Nanobody mutations against a bacterial four-helix bundle protein

The target was a bacterial four-helix bundle protein: MKDFRKLNVWQKAHELALEVYGATASFPRDEIYGLTSQIRRACVSIPANIAEGCGGQGDAEFGRFLQIAMGSASELEYHLILARELGFLKEEDSASLNKQVTEVKRMITVLIQRVKRLAVGSQPSTLRSQRSAVAESR

The binder began as this nanobody: QVQLVESGGGLVRTGGSLRLSCAASGSINQKYKRKWYRQAPGLQREWIATIGLVSDPTYASSVEGRFTGSRENEETVYLYLNNLEPEDTAVYYCEVVLYYTGESYWGQGTQVTVSS

This is the structural model for those sequences.
Amino acid sequence: MKDFRKLNVWQKAHELALEVYGATASFPRDEIYGLTSQIRRACVSIPANIAEGCGGQGDAEFGRFLQIAMGSASELEYHLILARELGFLKEEDSASLNKQVTEVKRMITVLIQRVKRLAVGSQPSTLRSQRSAVAESR
Amino acid sequence: QVQLVESGGGLVRTGGSLRLSCAASGSINQKYKRKWYRQAPGLQREWIATIGLVSDPTYASSVEGRFTGSRENEETVYLYLNNLEPEDTAVYYCEVVLYYTGESYWGQGTQVTVSS
């Protein structure tokens, strides 16, 4: 069992969730069961799925939960666009939250790729050498 | 119920450096972030830095590259003021901002005076 609290991606996703709760506190009260509820659900789902993946066994299960977390991060990204365009988010909050969600998405992507490599861990070394040489020739 | 104590201000020559600190104490049973502000005589209070939990600090363009924020722990943050100019003369304030409610608490401030 992996301790999700030690993962940098979880720590940043958790802080992102805290930031979203703060930024949405001033949303119109009519949105309590609308956008406020949806954006908060999306942002909490990111660290929750990372944590759930840590509770299972094996890299394949961890990878599946990371993909769910990535979907929630993309949904949050859309919610932030909408909230900004409706005038609910201050410019400072919008810029900060977008930077944070982008970083979390990049970290999840790296982890997904690492999990995929572990699942295919017998890939021939010659193929890896050729792939590296192609990257360098660019 | 929240007490904030800024310290580390003083008189310094142009080009000098100072380290400000902000210690928060009291009955805060939720996570919060820290912001630094300053207020020069006769001017409005100006935001200068935000210190998150794990995210990199953010800065106002007027101080970026010269000021650096850091976190020692949940209660104490620092603001390093480098390459100070007379225009940096101000009372520097620390703010605690509660994540959920957005409620703010302020310290009494610490004076920074930069002589030419």

The starting site lay along a target helix, from Q11 to G22. The nanobody's CDR2 gathered around target E15, CDR1 reached L18 and E19, and CDR3 extended to Y21 and G22. Numbering runs sequentially along each chain and follows no antibody scheme. All structures and binding effects here were computed, and none was measured.

The first candidate carried Y100Q, replacing a CDR3 tyrosine that rested against target Y21. It was predicted to weaken binding. No reliable pose emerged, so the loss of aromatic packing is only a plausible cause. The starting design remained the template, the best design so far.

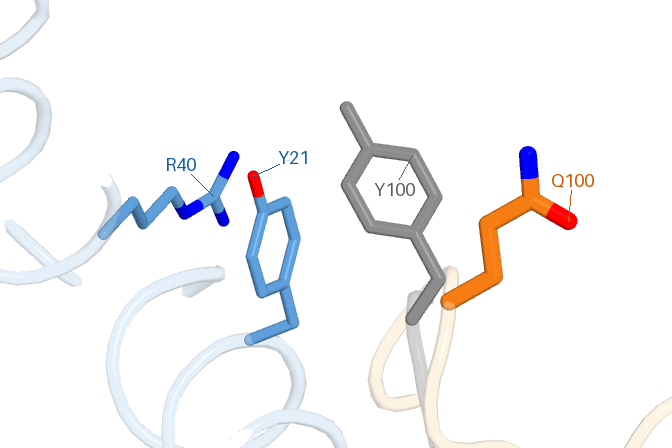
Y100Q is shown near target Y21 and R40, with the old side chain gray, the new one orange and target residues blue. Throughout, dashed lines are the polar contacts of just the one model drawn; the discussion ignores those that don't recur across predictions.

S55H changed a CDR2 serine that hydrogen-bonded to target E15 through both backbone and side chain. This candidate underperformed in silico. Its placement was uncertain, but a histidine ring probably could not reproduce the small hydroxyl's bond.

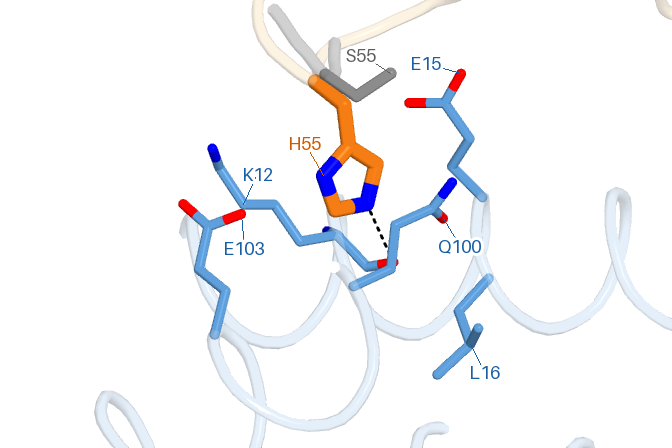
S55H is shown with target K12, E15 and Q100.

G52Y+Y99W altered a CDR2 glycine that grazed target E15 and a CDR3 tyrosine that lay against target L18 and E19, its backbone bonded to that of G22. The pair was expected to hurt. Both mutations added bulk, but without a dependable structure neither could be blamed.

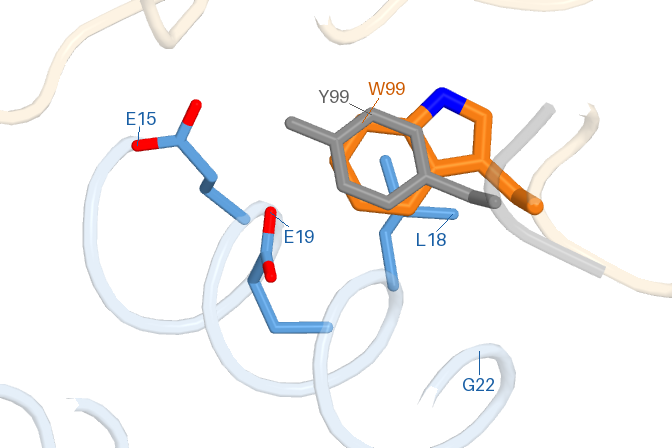
Y99W is shown with target E15, L18, E19 and G22.

Next came Q30S+L53R+Y99G. In the binder, Q30 of CDR1 had no steady contact, L53 touched target E15 and bonded to it through the backbone, and Y99 covered target L18 and E19. By the model, this candidate was less likely to bind. It found no clear pose, perhaps because glycine removed the tyrosine's packing surface.

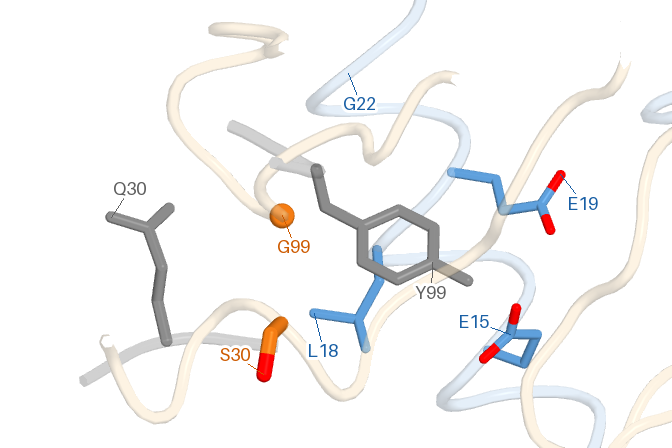
Y99G and Q30S are shown with target E15, L18, E19 and G22.

K33S+V54I+Y100Q involved all three loops. Binder K33 had formed a salt bridge with target E19, V54 had sat against target Q11, K12 and E15, and Y100 against target Y21. The combination was predicted to strengthen binding and became the template. S33 hydrogen-bonded to target E19, I54 kept the Q11 and K12 packing and a backbone bond to E15, and Q100 made no steady contact. Binder K35 gained a salt bridge to target D93 and framework Y37 a hydrogen bond to target E92, while binder K31 left target L18. Since Y100Q alone had underperformed, the benefit probably came from one or both of its companions.

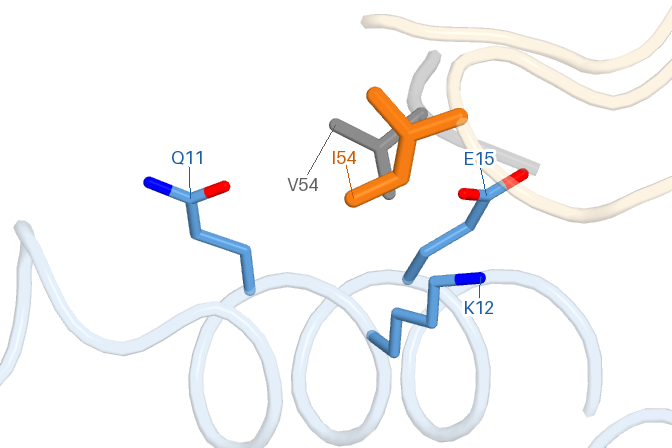
V54I is shown with target Q11, K12 and E15.

T50Y+S55R+T58F enlarged three CDR2 residues: T50 skimmed target S96, S55 bonded to target E15 and touched Q100, and T58 leaned on target A95 and S96. The set was predicted to be very harmful. No trustworthy pose resulted, and crowding between the loop and the helices is a reasonable guess.

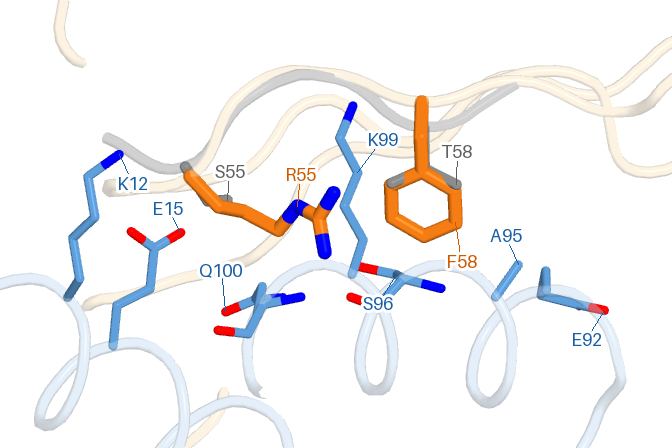
S55R and T58F are laid onto the template's pose, near target E15, A95, S96 and Q100.

L98F changed a CDR3 leucine that only brushed target G22. It underperformed the template in silico. Phenylalanine made the same marginal contact, which left the result unexplained.

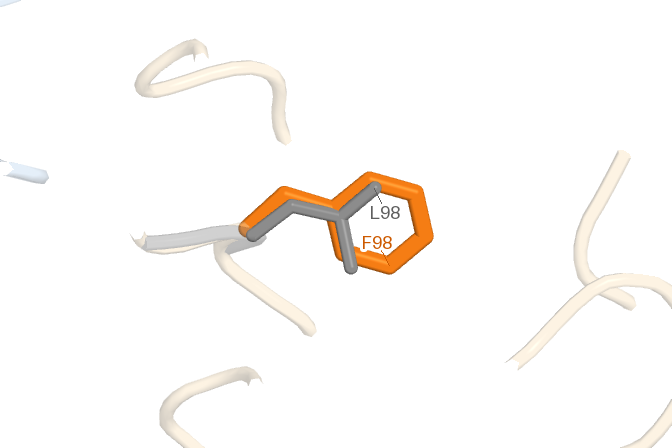
L98F is shown with no target residue close enough to draw.

S33T+K35M+G102D replaced the CDR1 partners of target E19 and D93, plus a CDR3 glycine lightly touching target G22 and A25. Predicted binding weakened sharply, and the binder could not be placed reliably. Methionine cannot form the salt bridge, and aspartate added negative charge near an acidic site, so either may have contributed.

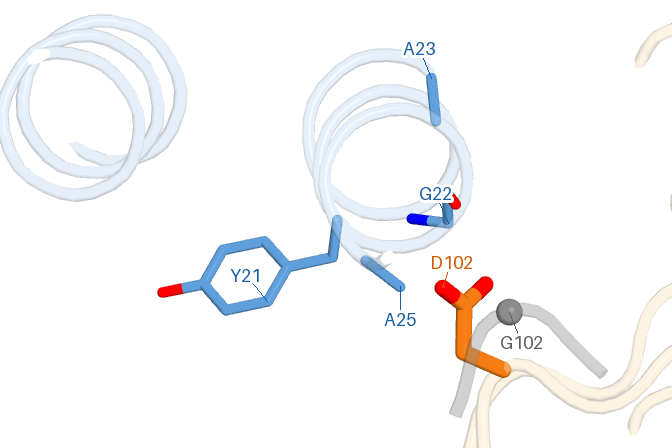
G102D is laid onto the template's pose, near target Y21, G22, A23 and A25.

T101M lengthened a CDR3 residue that scarcely reached target A25. The model made this candidate far less likely to bind. It gave no settled pose, and so faint an original contact does not explain so large an effect.

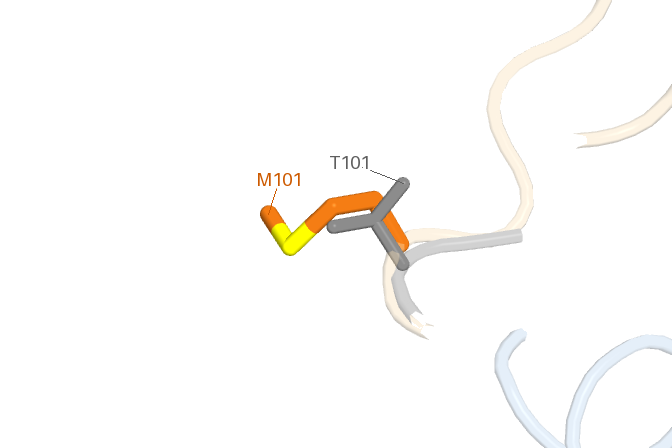
T101M is shown with no target residue within drawing range.

In L53Q+T58S+T101A, the old residues had supplied a backbone bond to target E15, packing on target A95 and S96, and a glancing contact with target A25, respectively. Together the mutations were expected to hurt. Q53 kept the bond and A101 the light touch, but S58 only grazed target S96 and K99, suggesting that threonine's methyl group had been useful there.

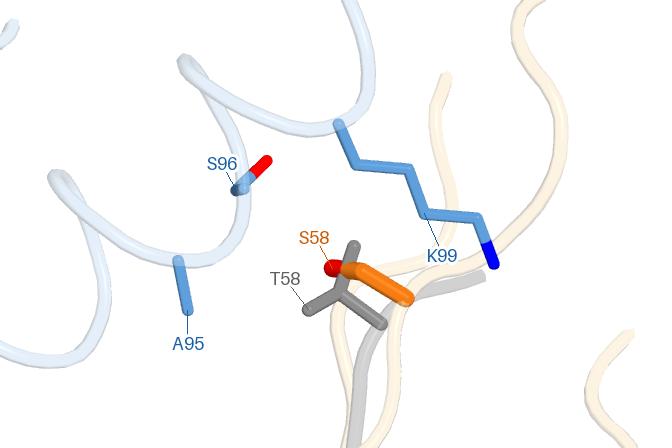
T58S is shown with target A95, S96 and K99.

P57G+Y99K changed a CDR2 proline whose backbone bonded to target K99, and the binder tyrosine that covered target L18 and hydrogen-bonded to E19. This candidate outperformed the template in silico and replaced it. The pose shifted: the G57 backbone bonded to target K12, binder K99 kept the L18 packing and G22 backbone bond, binder K35 gained a salt bridge to target E19, and Y37 lost its bond to target E92. Glycine's flexibility may have let CDR2 resettle, though it was not tested alone.

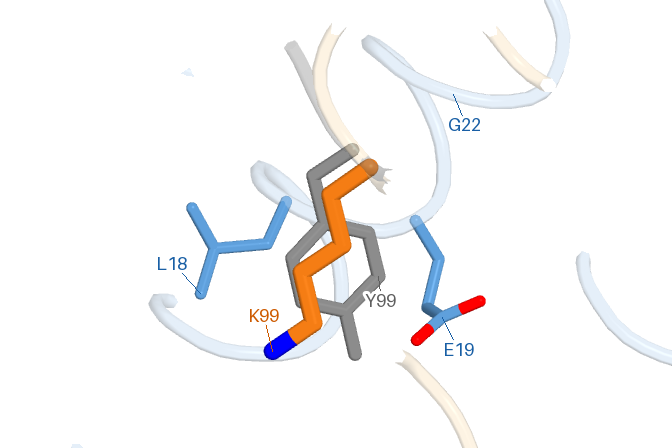
Y99K is shown with target L18, E19 and G22.

G52L put a side chain on the CDR2 glycine that hardly touched target E15. It was predicted to be helpful and was carried forward. The pose moved again, with L52 packed against target E19 and Q100. Binder Y37 regained its bond to target E92, while K35 lost its bridge to target E19. Leucine probably filled a gap between the helices. The earlier tyrosine here may have been too large, but it had come with Y99W on another template.

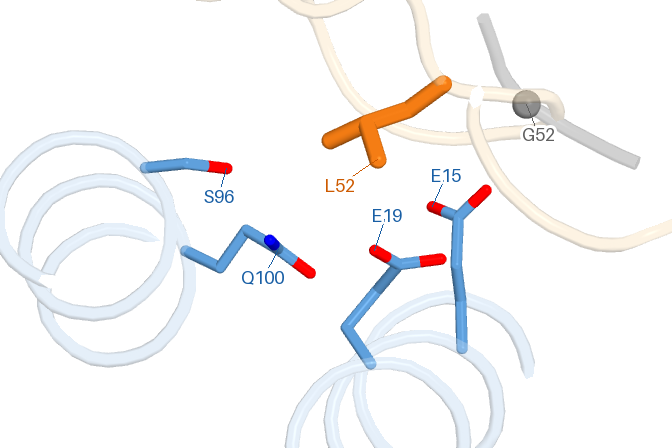
G52L is shown with target E15, E19, S96 and Q100.

K99T removed a binder lysine that by now formed a salt bridge with target E19 and rested on G22. The mutation was predicted to be harmless but no help, so the template stayed. Threonine packed against target L18 and Y21, perhaps offsetting the lost charge pair.

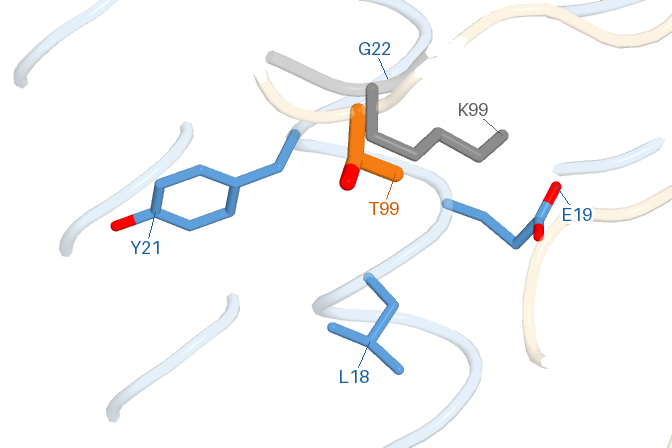
K99T is shown with target L18, E19, Y21 and G22.

T50Q lengthened the CDR2 threonine that now sat against target S96. It was expected to hurt considerably. Glutamine reached target E19 with a hydrogen bond, which apparently could not substitute for threonine's compact fit.

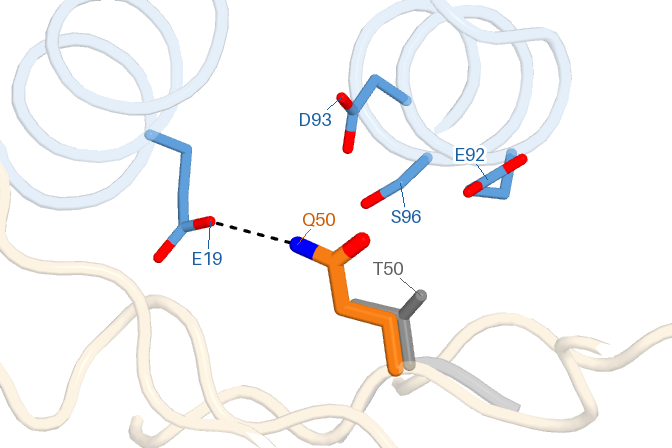
T50Q is shown with target E19, E92, D93 and S96.

T50A shortened the same threonine beside target S96. This candidate underperformed badly in silico and had no reliable pose. With both longer and shorter replacements disfavored, the position seemed to need threonine's size or branched shape.

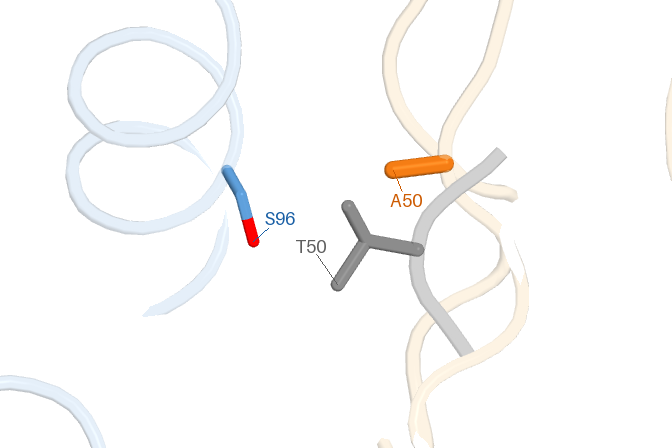
T50A is shown with target S96.

K99Y exchanged the binder lysine paired with target E19 for the original tyrosine. By the model, the result was more likely to bind, and it became the template. Y99 packed against target L18 and E19, hydrogen-bonded to E19 and made the backbone bond to G22, while binder T58 gained contact with target K99. The ring probably covered this patch better, which suggests that P57G had driven the earlier paired gain.

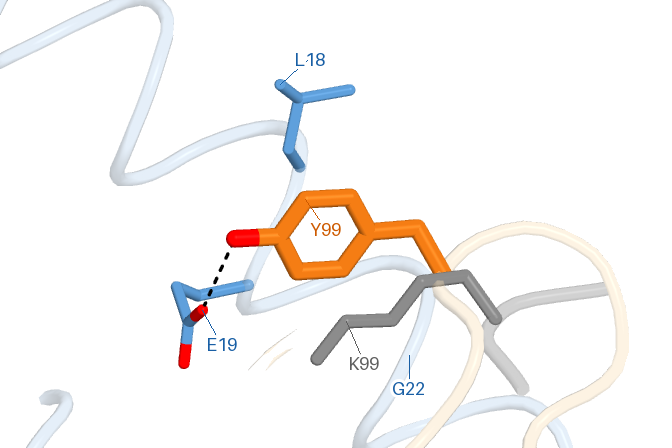
K99Y is shown with target L18, E19 and G22.

S33K+L52G+I54V restored three starting residues. Binder S33 had bonded to target E19, L52 had packed against target E15, E19 and Q100, and I54 against target Q11, K12 and E15. The reversal was predicted to weaken binding greatly and was dropped. No clear pose remained. Losing the leucine probably mattered, given its benefit alone, but the three effects could not be separated.

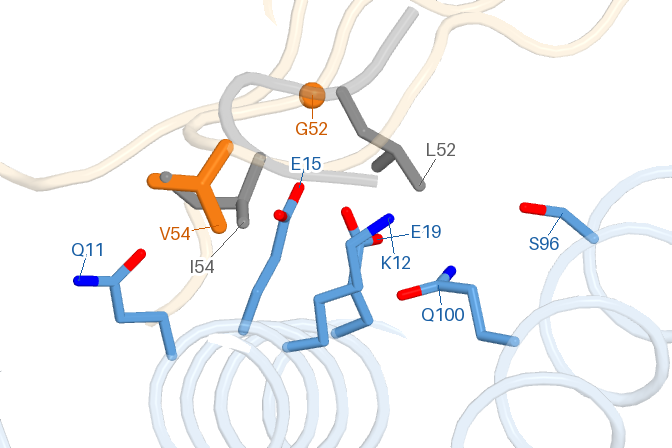
I54V and L52G are shown with target Q11, K12, E15, E19 and Q100.

The best design overall carried K33S+G52L+V54I+P57G+Y100Q and far outperformed the start in silico, with a confidently predicted interface: QVQLVESGGGLVRTGGSLRLSCAASGSINQKYSRKWYRQAPGLQREWIATILLISDGTYASSVEGRFTGSRENEETVYLYLNNLEPEDTAVYYCEVVLYQTGESYWGQGTQVTVSS

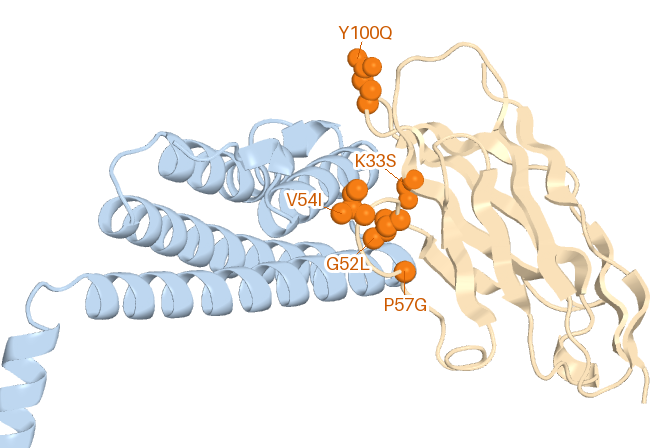
The final complex is shown with the target pale blue, the binder pale orange and side chains that differ from the start as orange spheres.

The predictions favor a binder that spans both the target helix bearing E15 and E19 and the stretch from E92 to Q100. CDR2 carries much of that interface. Its backbone at 53 to 55 and a small hydroxyl at 55 hold target E15, while aliphatic side chains at 52 and 54 pack between the helices and against target Q11 and K12. Compact threonines at binder 50 and 58 suit the surface around target S96, and glycine appears useful at 57.

Around that core, the model favors polar partners for the target's acids, with binder S33 at E19, K35 at D93 and Y37 at E92, where framework W47 also packs. Tyrosine is preferred at binder 99, over target L18 and E19. The predictions argue against resizing binder T50, adding bulk at 55, or enlarging the peripheral CDR3 residues 98 and 101. Giving up K35 or T58 also looks unfavorable, although that evidence comes only from combined mutations.